Editing a nanobody against a Capnocytophaga YopX domain protein

A tryptophan ends the target chain, offering a broad aromatic ring in a site that otherwise mixes acidic side chains with hydrophobic patches. The target is a YopX protein domain-containing protein from Capnocytophaga, possibly a single domain of it, and the binder is a nanobody. Every structure and outcome here comes from computation, not from an experiment.

Target sequence: MKPIDSRIKVDIDNDRIVDNDVVKLSREDFVIDYSGKKITLKEGMYVYLYTDDTDDKGDPSFIFSEGIVIKNPYGALTLFKWFCKLKGEIVYVNKNGEIW

Starting nanobody: AVQLQASGGGFVQPGGSLRLSCAASGFSFSLYSMGWFRQAPGKEREFVSSITSRSGTTNYADSVKGRFTISRDNSKNTVYLQMNSLRAEDTATYYCAKMLGPGPGILVIYWGQGTQVTVSS

Predicted complex (target, then binder):
Amino acid sequence: MKPIDSRIKVDIDNDRIVDNDVVKLSREDFVIDYSGKKITLKEGMYVYLYTDDTDDKGDPSFIFSEGIVIKNPYGALTLFKWFCKLKGEIVYVNKNGEIW
Amino acid sequence: AVQLQASGGGFVQPGGSLRLSCAASGFSFSLYSMGWFRQAPGKEREFVSSITSRSGTTNYADSVKGRFTISRDNSKNTVYLQMNSLRAEDTATYYCAKMLGPGPGILVIYWGQGTQVTVSS
């Protein structure tokens, strides 16, 4: 499982715009990963994603996902330039890095 | 549109068995964890079981451990609940669910239509 350091932040839970399993990535041609590294986006790139969450005890947890970078499939309906078509599986990960 | 169609409920005597099925459509089934919940009349809906997609991790409520087995077939977009050694307290409407996470802080995205399970002599 890819570590969070190289993962790109997305909002898979609250946005609920997982239309055909697609999530928003960026309004710009780049993103900043968890470690602070700038990643230039291009179509067909495979990326690893995270969404912040909090468990029942108030401890941090994460929703991990992954997929392929695509260009905006919605045109002028959104200002986002880049999206991710989800692949693999979506997993919930606790503060210790364990799949729950 | 997401659809979750649960089936396989019915009337059964205590100690009997039933197998529930939930057919899914409208989403990439193998991306998501799936689960079963149940609700008896006058009670809150409660967690029964969950299964991750490819890692195959399962979770069970304490009340069903050892008696119920969750499984899935990603090629058929279907999740199953094998219920053995059924008891009167298992009487409920059973719902399948599309989930982002099967553990504490469970994030149910969609609820299916329920199927009735009645355990009575």

Numbering runs sequentially along each chain, without an antibody scheme. At the start, the binder's CDR1 loop lies against target D21 and I90, CDR2 meets target G88 and E89, and CDR3 reaches target D13, I63, I90 and the tryptophan, W100. Each variant is built from and compared with the best design so far, called the template. All edits are to the binder.

The first variant combines Y32Q, R54W and Y110L. Binder Y32 hydrogen-bonds to target D21 and rests on I90, binder R54 lies against target G88 with a backbone hydrogen bond to E89, and binder Y110 has no stable contact. The set is predicted to diminish binding sharply. No reliable pose emerges, so the loss cannot be traced to one edit.

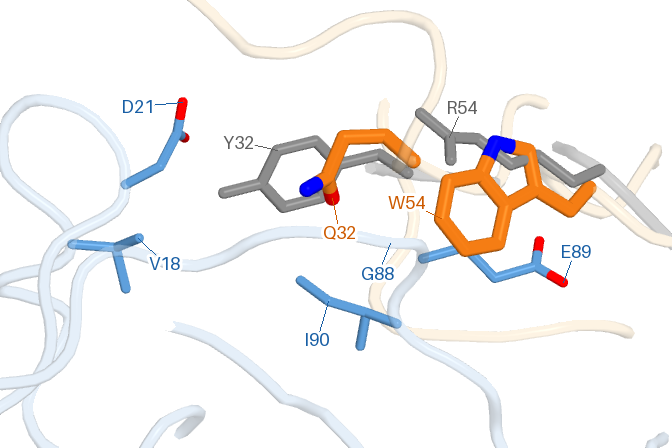
R54W and Y32Q overlaid on the template's pose near target D21, G88, E89 and I90, with old side chains gray, new ones orange and target residues blue. In every panel, a dashed line is a polar contact in that particular model; some don't hold up in repeat predictions, and the text doesn't count them.

Next come S30Y, S33E and I109Y. Binder S30 grazes target G88 and E89, binder S33 grazes target I90, and binder I109 makes no lasting contact. Together they are predicted to diminish binding greatly. The nanobody cannot be placed with confidence; perhaps the serine positions lack room for larger side chains.

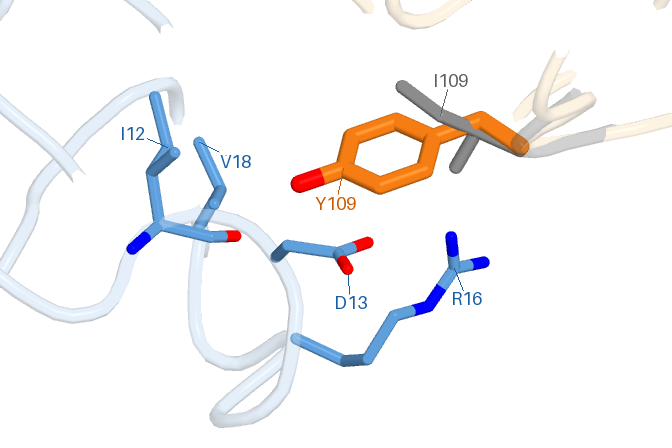
I109Y overlaid on the template's pose beside target I12, D13, R16 and V18.

Another variant carries S53H, L107E and Y110A. Binder S53 sits against target E89 and bonds to it through the backbone, binder L107 contacts target I63, and binder Y110 has no regular partner. These edits are predicted to diminish binding severely. The pose is uncertain, but a glutamate near target D13 and D53 could be repelled by their like charges.

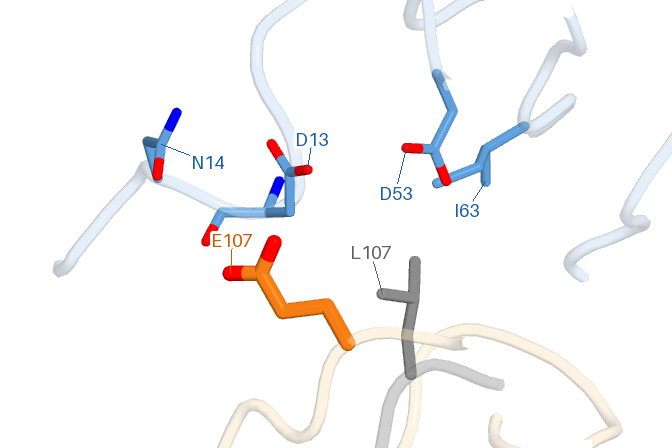
L107E with target D13, N14, D53 and I63.

R54G alone removes the binder side chain that lies against target G88, at a position whose backbone bonds to target E89. It is predicted to diminish binding strongly, leaving no dependable pose. Glycine can still make backbone hydrogen bonds, so the arginine itself probably matters, through its packing or its positive charge beside the acidic E89.

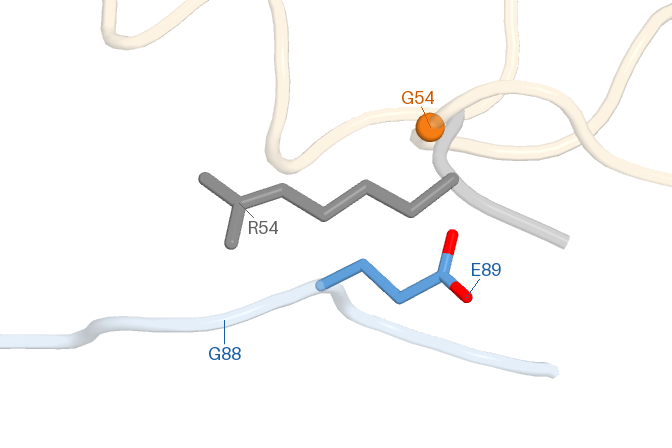
R54G overlaid on the template's pose next to target G88 and E89.

S33E, T52H and V108Q alter residues with little direct involvement: binder S33 brushes target I90, binder T52 brushes target E89 and W100, and binder V108 has no consistent contact. The combination is predicted to diminish binding by a wide margin. No trustworthy complex results. Lightly touching residues may still occupy tight spaces.

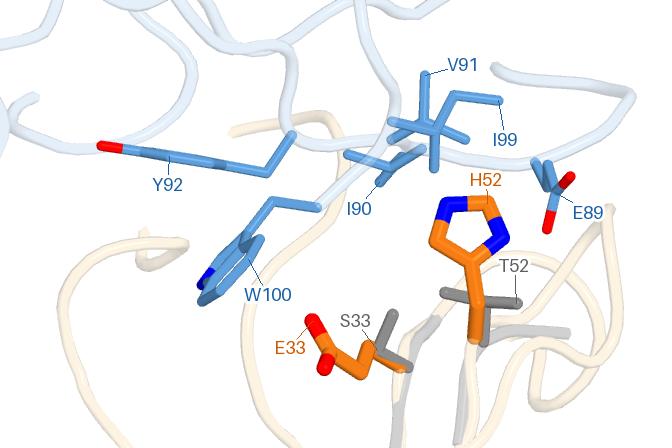
T52H and S33E overlaid on the template's pose near target E89, I90, V91 and W100.

T52R changes only that threonine, with its faint contacts to target E89 and W100. The edit is predicted to diminish binding, and the pose is unresolved. Arginine might seem a natural partner for E89, but this result and the histidine variant are both consistent with limited room here.

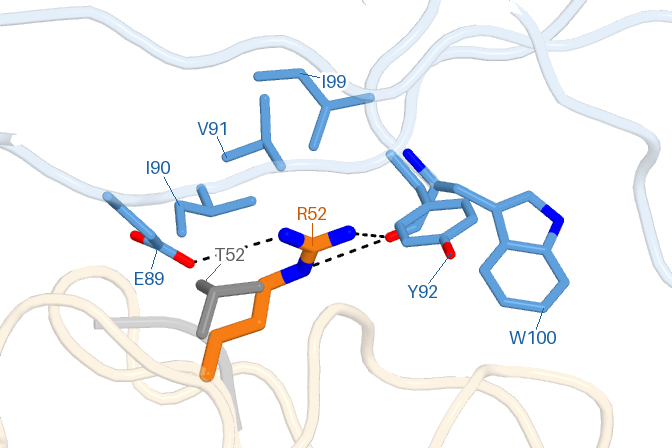
T52R among target E89, V91, I99 and W100.

S28T, P102S and L107R come as a group. Binder S28 hydrogen-bonds to target D21 through side chain and backbone, binder P102 leans on target W100, and binder L107 on target I63. This variant is predicted to boost binding and becomes the template. T28 keeps the side-chain bond to D21, S102 only skims target Y92 and W100, and R107 forms salt bridges with target D13 and D53. Charge pairing is the likeliest reason, and fits the earlier glutamate variant, though none of these edits is tested alone.

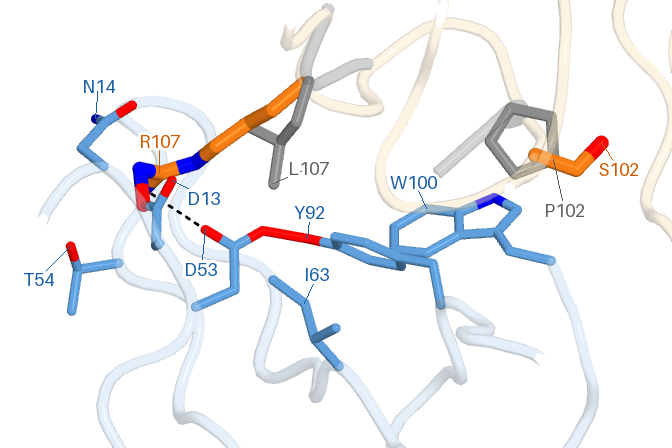
L107R and P102S with target D13, D53, I63, Y92 and W100.

G101P puts a rigid ring in place of a binder glycine that just reaches target Y92. Predicted binding is essentially unchanged, and the edit is not kept. The proline nestles against target I90, V91 and Y92, and CDR1 gains contact with target D21 and I90. However, binder S55 loses its hydrogen bonds to target E89, and binder T57 leaves target I99. The gains and losses may cancel.

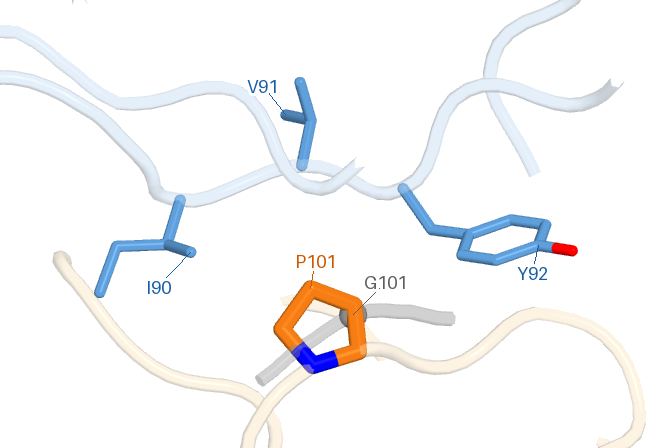
G101P beside target I90, V91 and Y92.

L31I, N59D and L100V are chemically modest edits. Binder L31 contacts target D21, L86 and K87 and pairs its backbone with that of I90. Binder N59 hydrogen-bonds to the backbone of target W100, and binder L100 rests on target I90. The trio is predicted to diminish binding steeply, with no credible pose. Branching nearer the backbone may spoil the fit at either leucine position, and aspartate brings negative charge toward an acidic target.

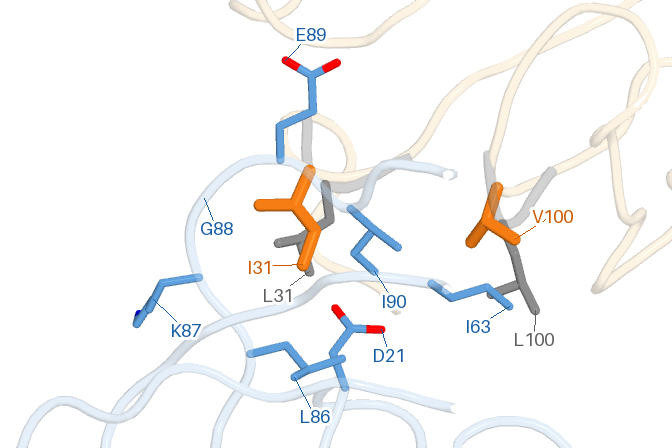
L31I and L100V with target D21, L86, K87 and I90.

P104R replaces a binder proline that has no persistent target contact in this template. It is predicted to diminish binding greatly. The arginine only grazes target W100, while binder S55 and T57 lose their hold on target E89 and I99, respectively. G101P loses those too, so contacts alone do not explain the drop; the proline may help shape CDR3.

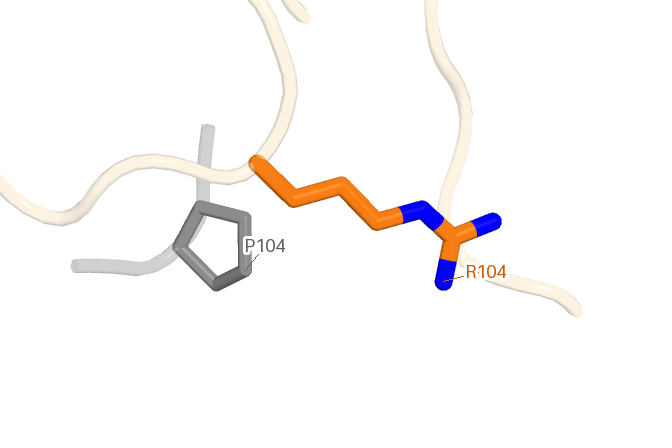
P104R, with no target residue near enough to be drawn.

S53G strips the side chain from the binder serine that presses on target E89 and bonds to it through the backbone. This edit is predicted to boost binding strongly, and it joins the template. The backbone bond survives, binder L31 gains packing against target E89 and I90, and binder T52 now meets target V91. Glycine's small size and backbone freedom probably let the loops settle more closely onto this stretch of the target.

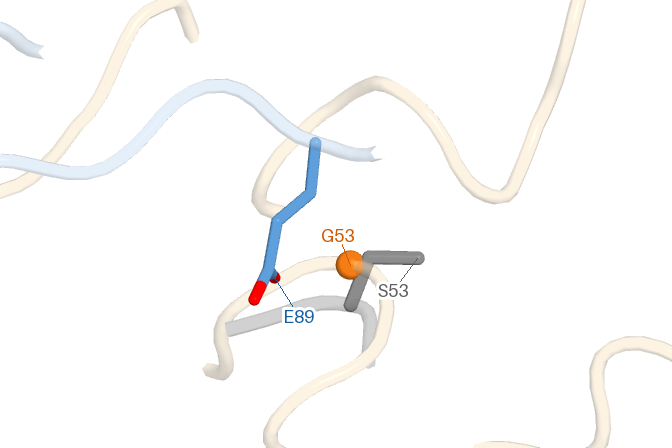
S53G next to target E89.

The following variant contains G53Y, R54K and P104Y. Binder G53 and R54 make backbone bonds to target E89, and the arginine also lies along target G88 and E89, bonding to the G88 backbone. Binder P104 now sits among target T54, D55, S61, Y92 and W100. The edits are predicted to diminish binding heavily. Without a reliable pose, crowding by either tyrosine and the shorter reach of lysine all remain possible causes.

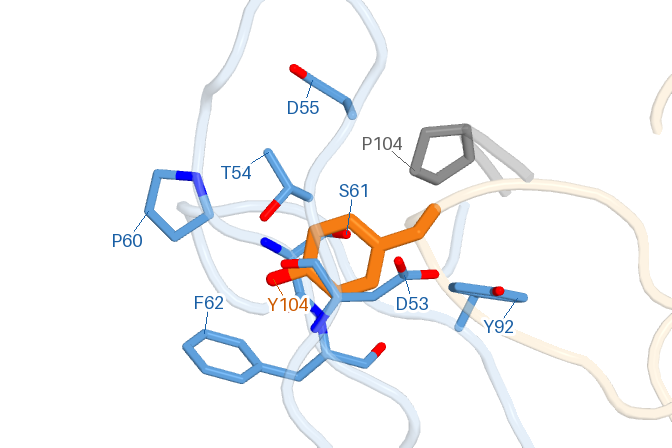
P104Y overlaid on the template's pose near target T54, D55, S61 and Y92.

T28V, G53S and N59D each affect a hydrogen-bonding residue, whose target partners are D21, E89 and the W100 backbone, respectively. Jointly they are predicted to diminish binding sharply, and placement becomes uncertain. Restoring the serine undoes a favorable edit and likely contributes. In addition, valine lacks threonine's hydroxyl, and aspartate cannot donate a hydrogen bond as asparagine does.

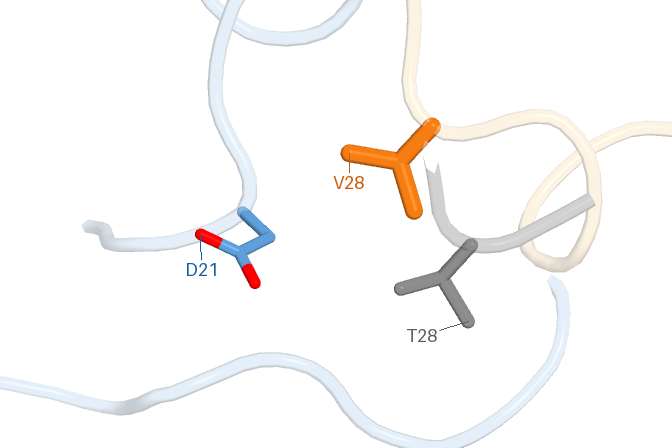
T28V beside target D21.

T57F puts an aromatic ring where the binder's threonine touches target I99. Predicted binding holds about level, so the template keeps threonine. The phenylalanine reaches both I99 and W100 of the target, suggesting that this position tolerates bulk without profiting from it.

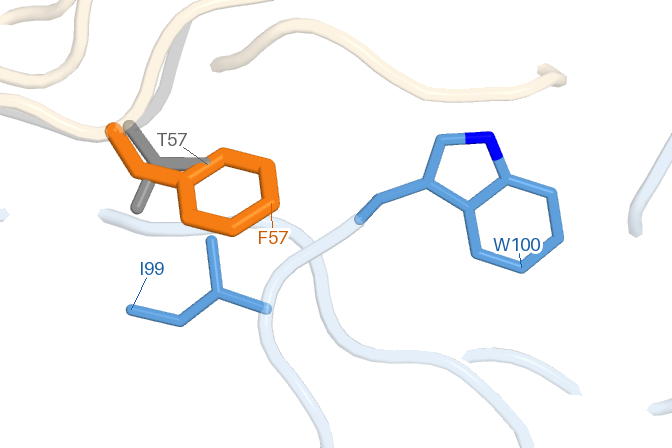
T57F with target I99 and W100.

G103I adds a branched side chain to a binder glycine in slight contact with target Y92 and W100. It is predicted to diminish binding. Isoleucine packs against both aromatic residues, so the contacts do not account for the decline. The loop may need a backbone shape that glycine adopts more easily.

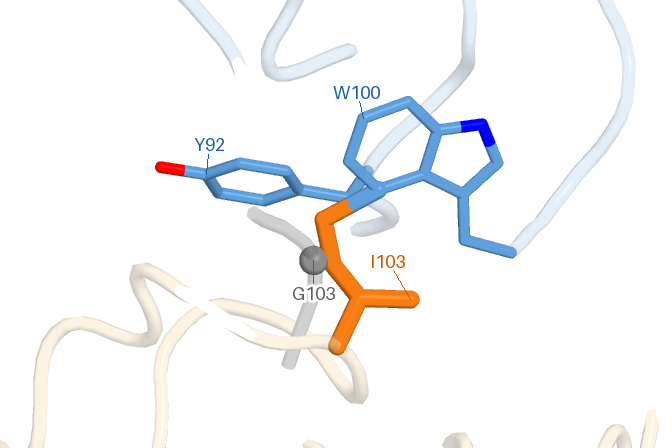
G103I with target Y92 and W100.

Y32W, S102T and G103V span CDR1 and CDR3. Binder Y32 contacts target I17, D21 and I90 and hydrogen-bonds to D21, while binder S102 and G103 skim target Y92 and W100. This variant is predicted to diminish binding. W32 lies on target V18 and I90 without the D21 bond, T102 and V103 both contact target W100, and T102 bonds to its backbone. Binder T52 also parts from target V91. Losing the tyrosine hydroxyl, or again replacing G103 with a branched residue, may outweigh the gains.

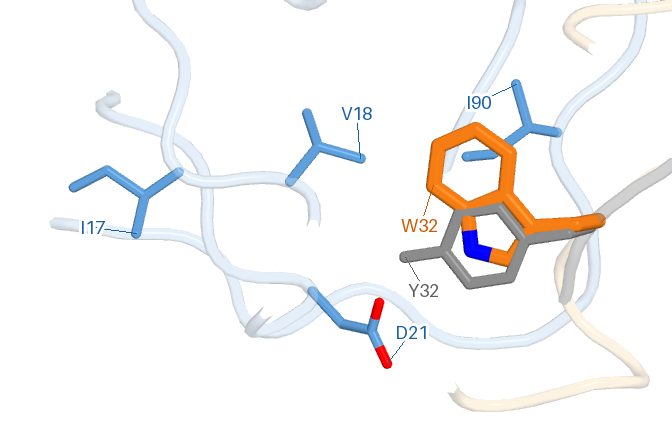
Y32W among target I17, V18, D21 and I90.

L31K, Y32I and P104H replace well-packed residues. Binder L31 meets target D21, L86, E89 and I90, binder Y32 spans target I17, D21 and I90, and binder P104 occupies the patch around target Y92 and W100. The set is predicted to diminish binding severely. No pose is convincing, although burying lysine's charge against hydrophobic residues or losing the tyrosine's bond to D21 could be costly.

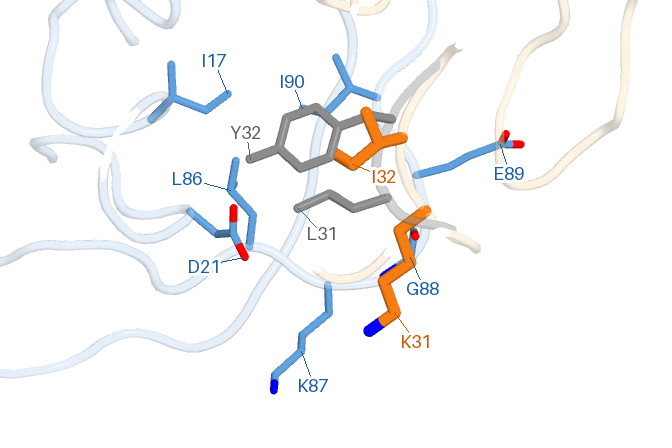
L31K and Y32I overlaid on the template's pose near target I17, D21, L86 and I90.

L31R, P104M and R107Y change the same leucine and proline, along with the binder arginine that pairs with target D13 and D53 and both touches and hydrogen-bonds to target Y92. They are predicted to diminish binding greatly, with no settled pose. Tyrosine cannot form the salt bridges, but disturbed packing at the other positions may matter as much.

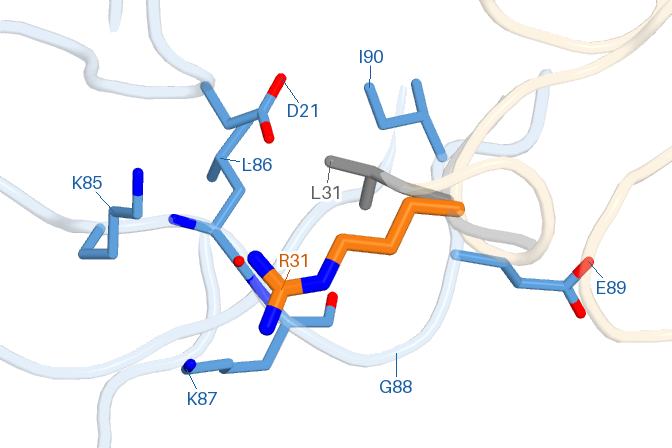
L31R with target D21, L86, E89 and I90.

The best design overall carries S28T, S53G, P102S and L107R, which together are predicted to boost binding greatly over the start, with a confidently modelled interface.

Final nanobody: AVQLQASGGGFVQPGGSLRLSCAASGFTFSLYSMGWFRQAPGKEREFVSSITGRSGTTNYADSVKGRFTISRDNSKNTVYLQMNSLRAEDTATYYCAKMLGSGPGIRVIYWGQGTQVTVSS

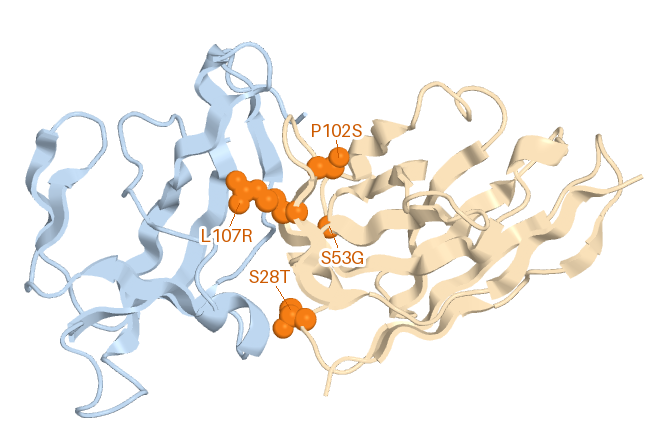
The whole final complex, with the target pale blue, the binder pale orange and side chains that differ from the start as orange spheres.

The predictions favor a binder that fits closely along target G88 to Y92 and gives the surrounding acids polar or positive partners. In CDR1, that means leucine at 31 against target L86 and I90, with a small hydroxyl-bearing residue at 28 and tyrosine at 32 for target D21. In CDR2, they favor a compact residue at 52, glycine at 53, arginine at 54 and serine at 55 around target E89, plus asparagine at 59 for the backbone of target W100. In CDR3, they favor leucine at 100 on target I90, glycine at 103 and proline at 104 beside the target's aromatic rings, and arginine at 107 facing target D13 and D53.

Single edits support the choices at binder positions 52, 53, 54, 103 and 104; the others rest on modelled contacts or grouped edits. The predictions argue against adding acidic side chains, crowding binder positions 52 and 53, or replacing the glycine and proline at 103 and 104. Extra packing alone, as at binder positions 57, 101 and 103, brings no predicted gain in binding.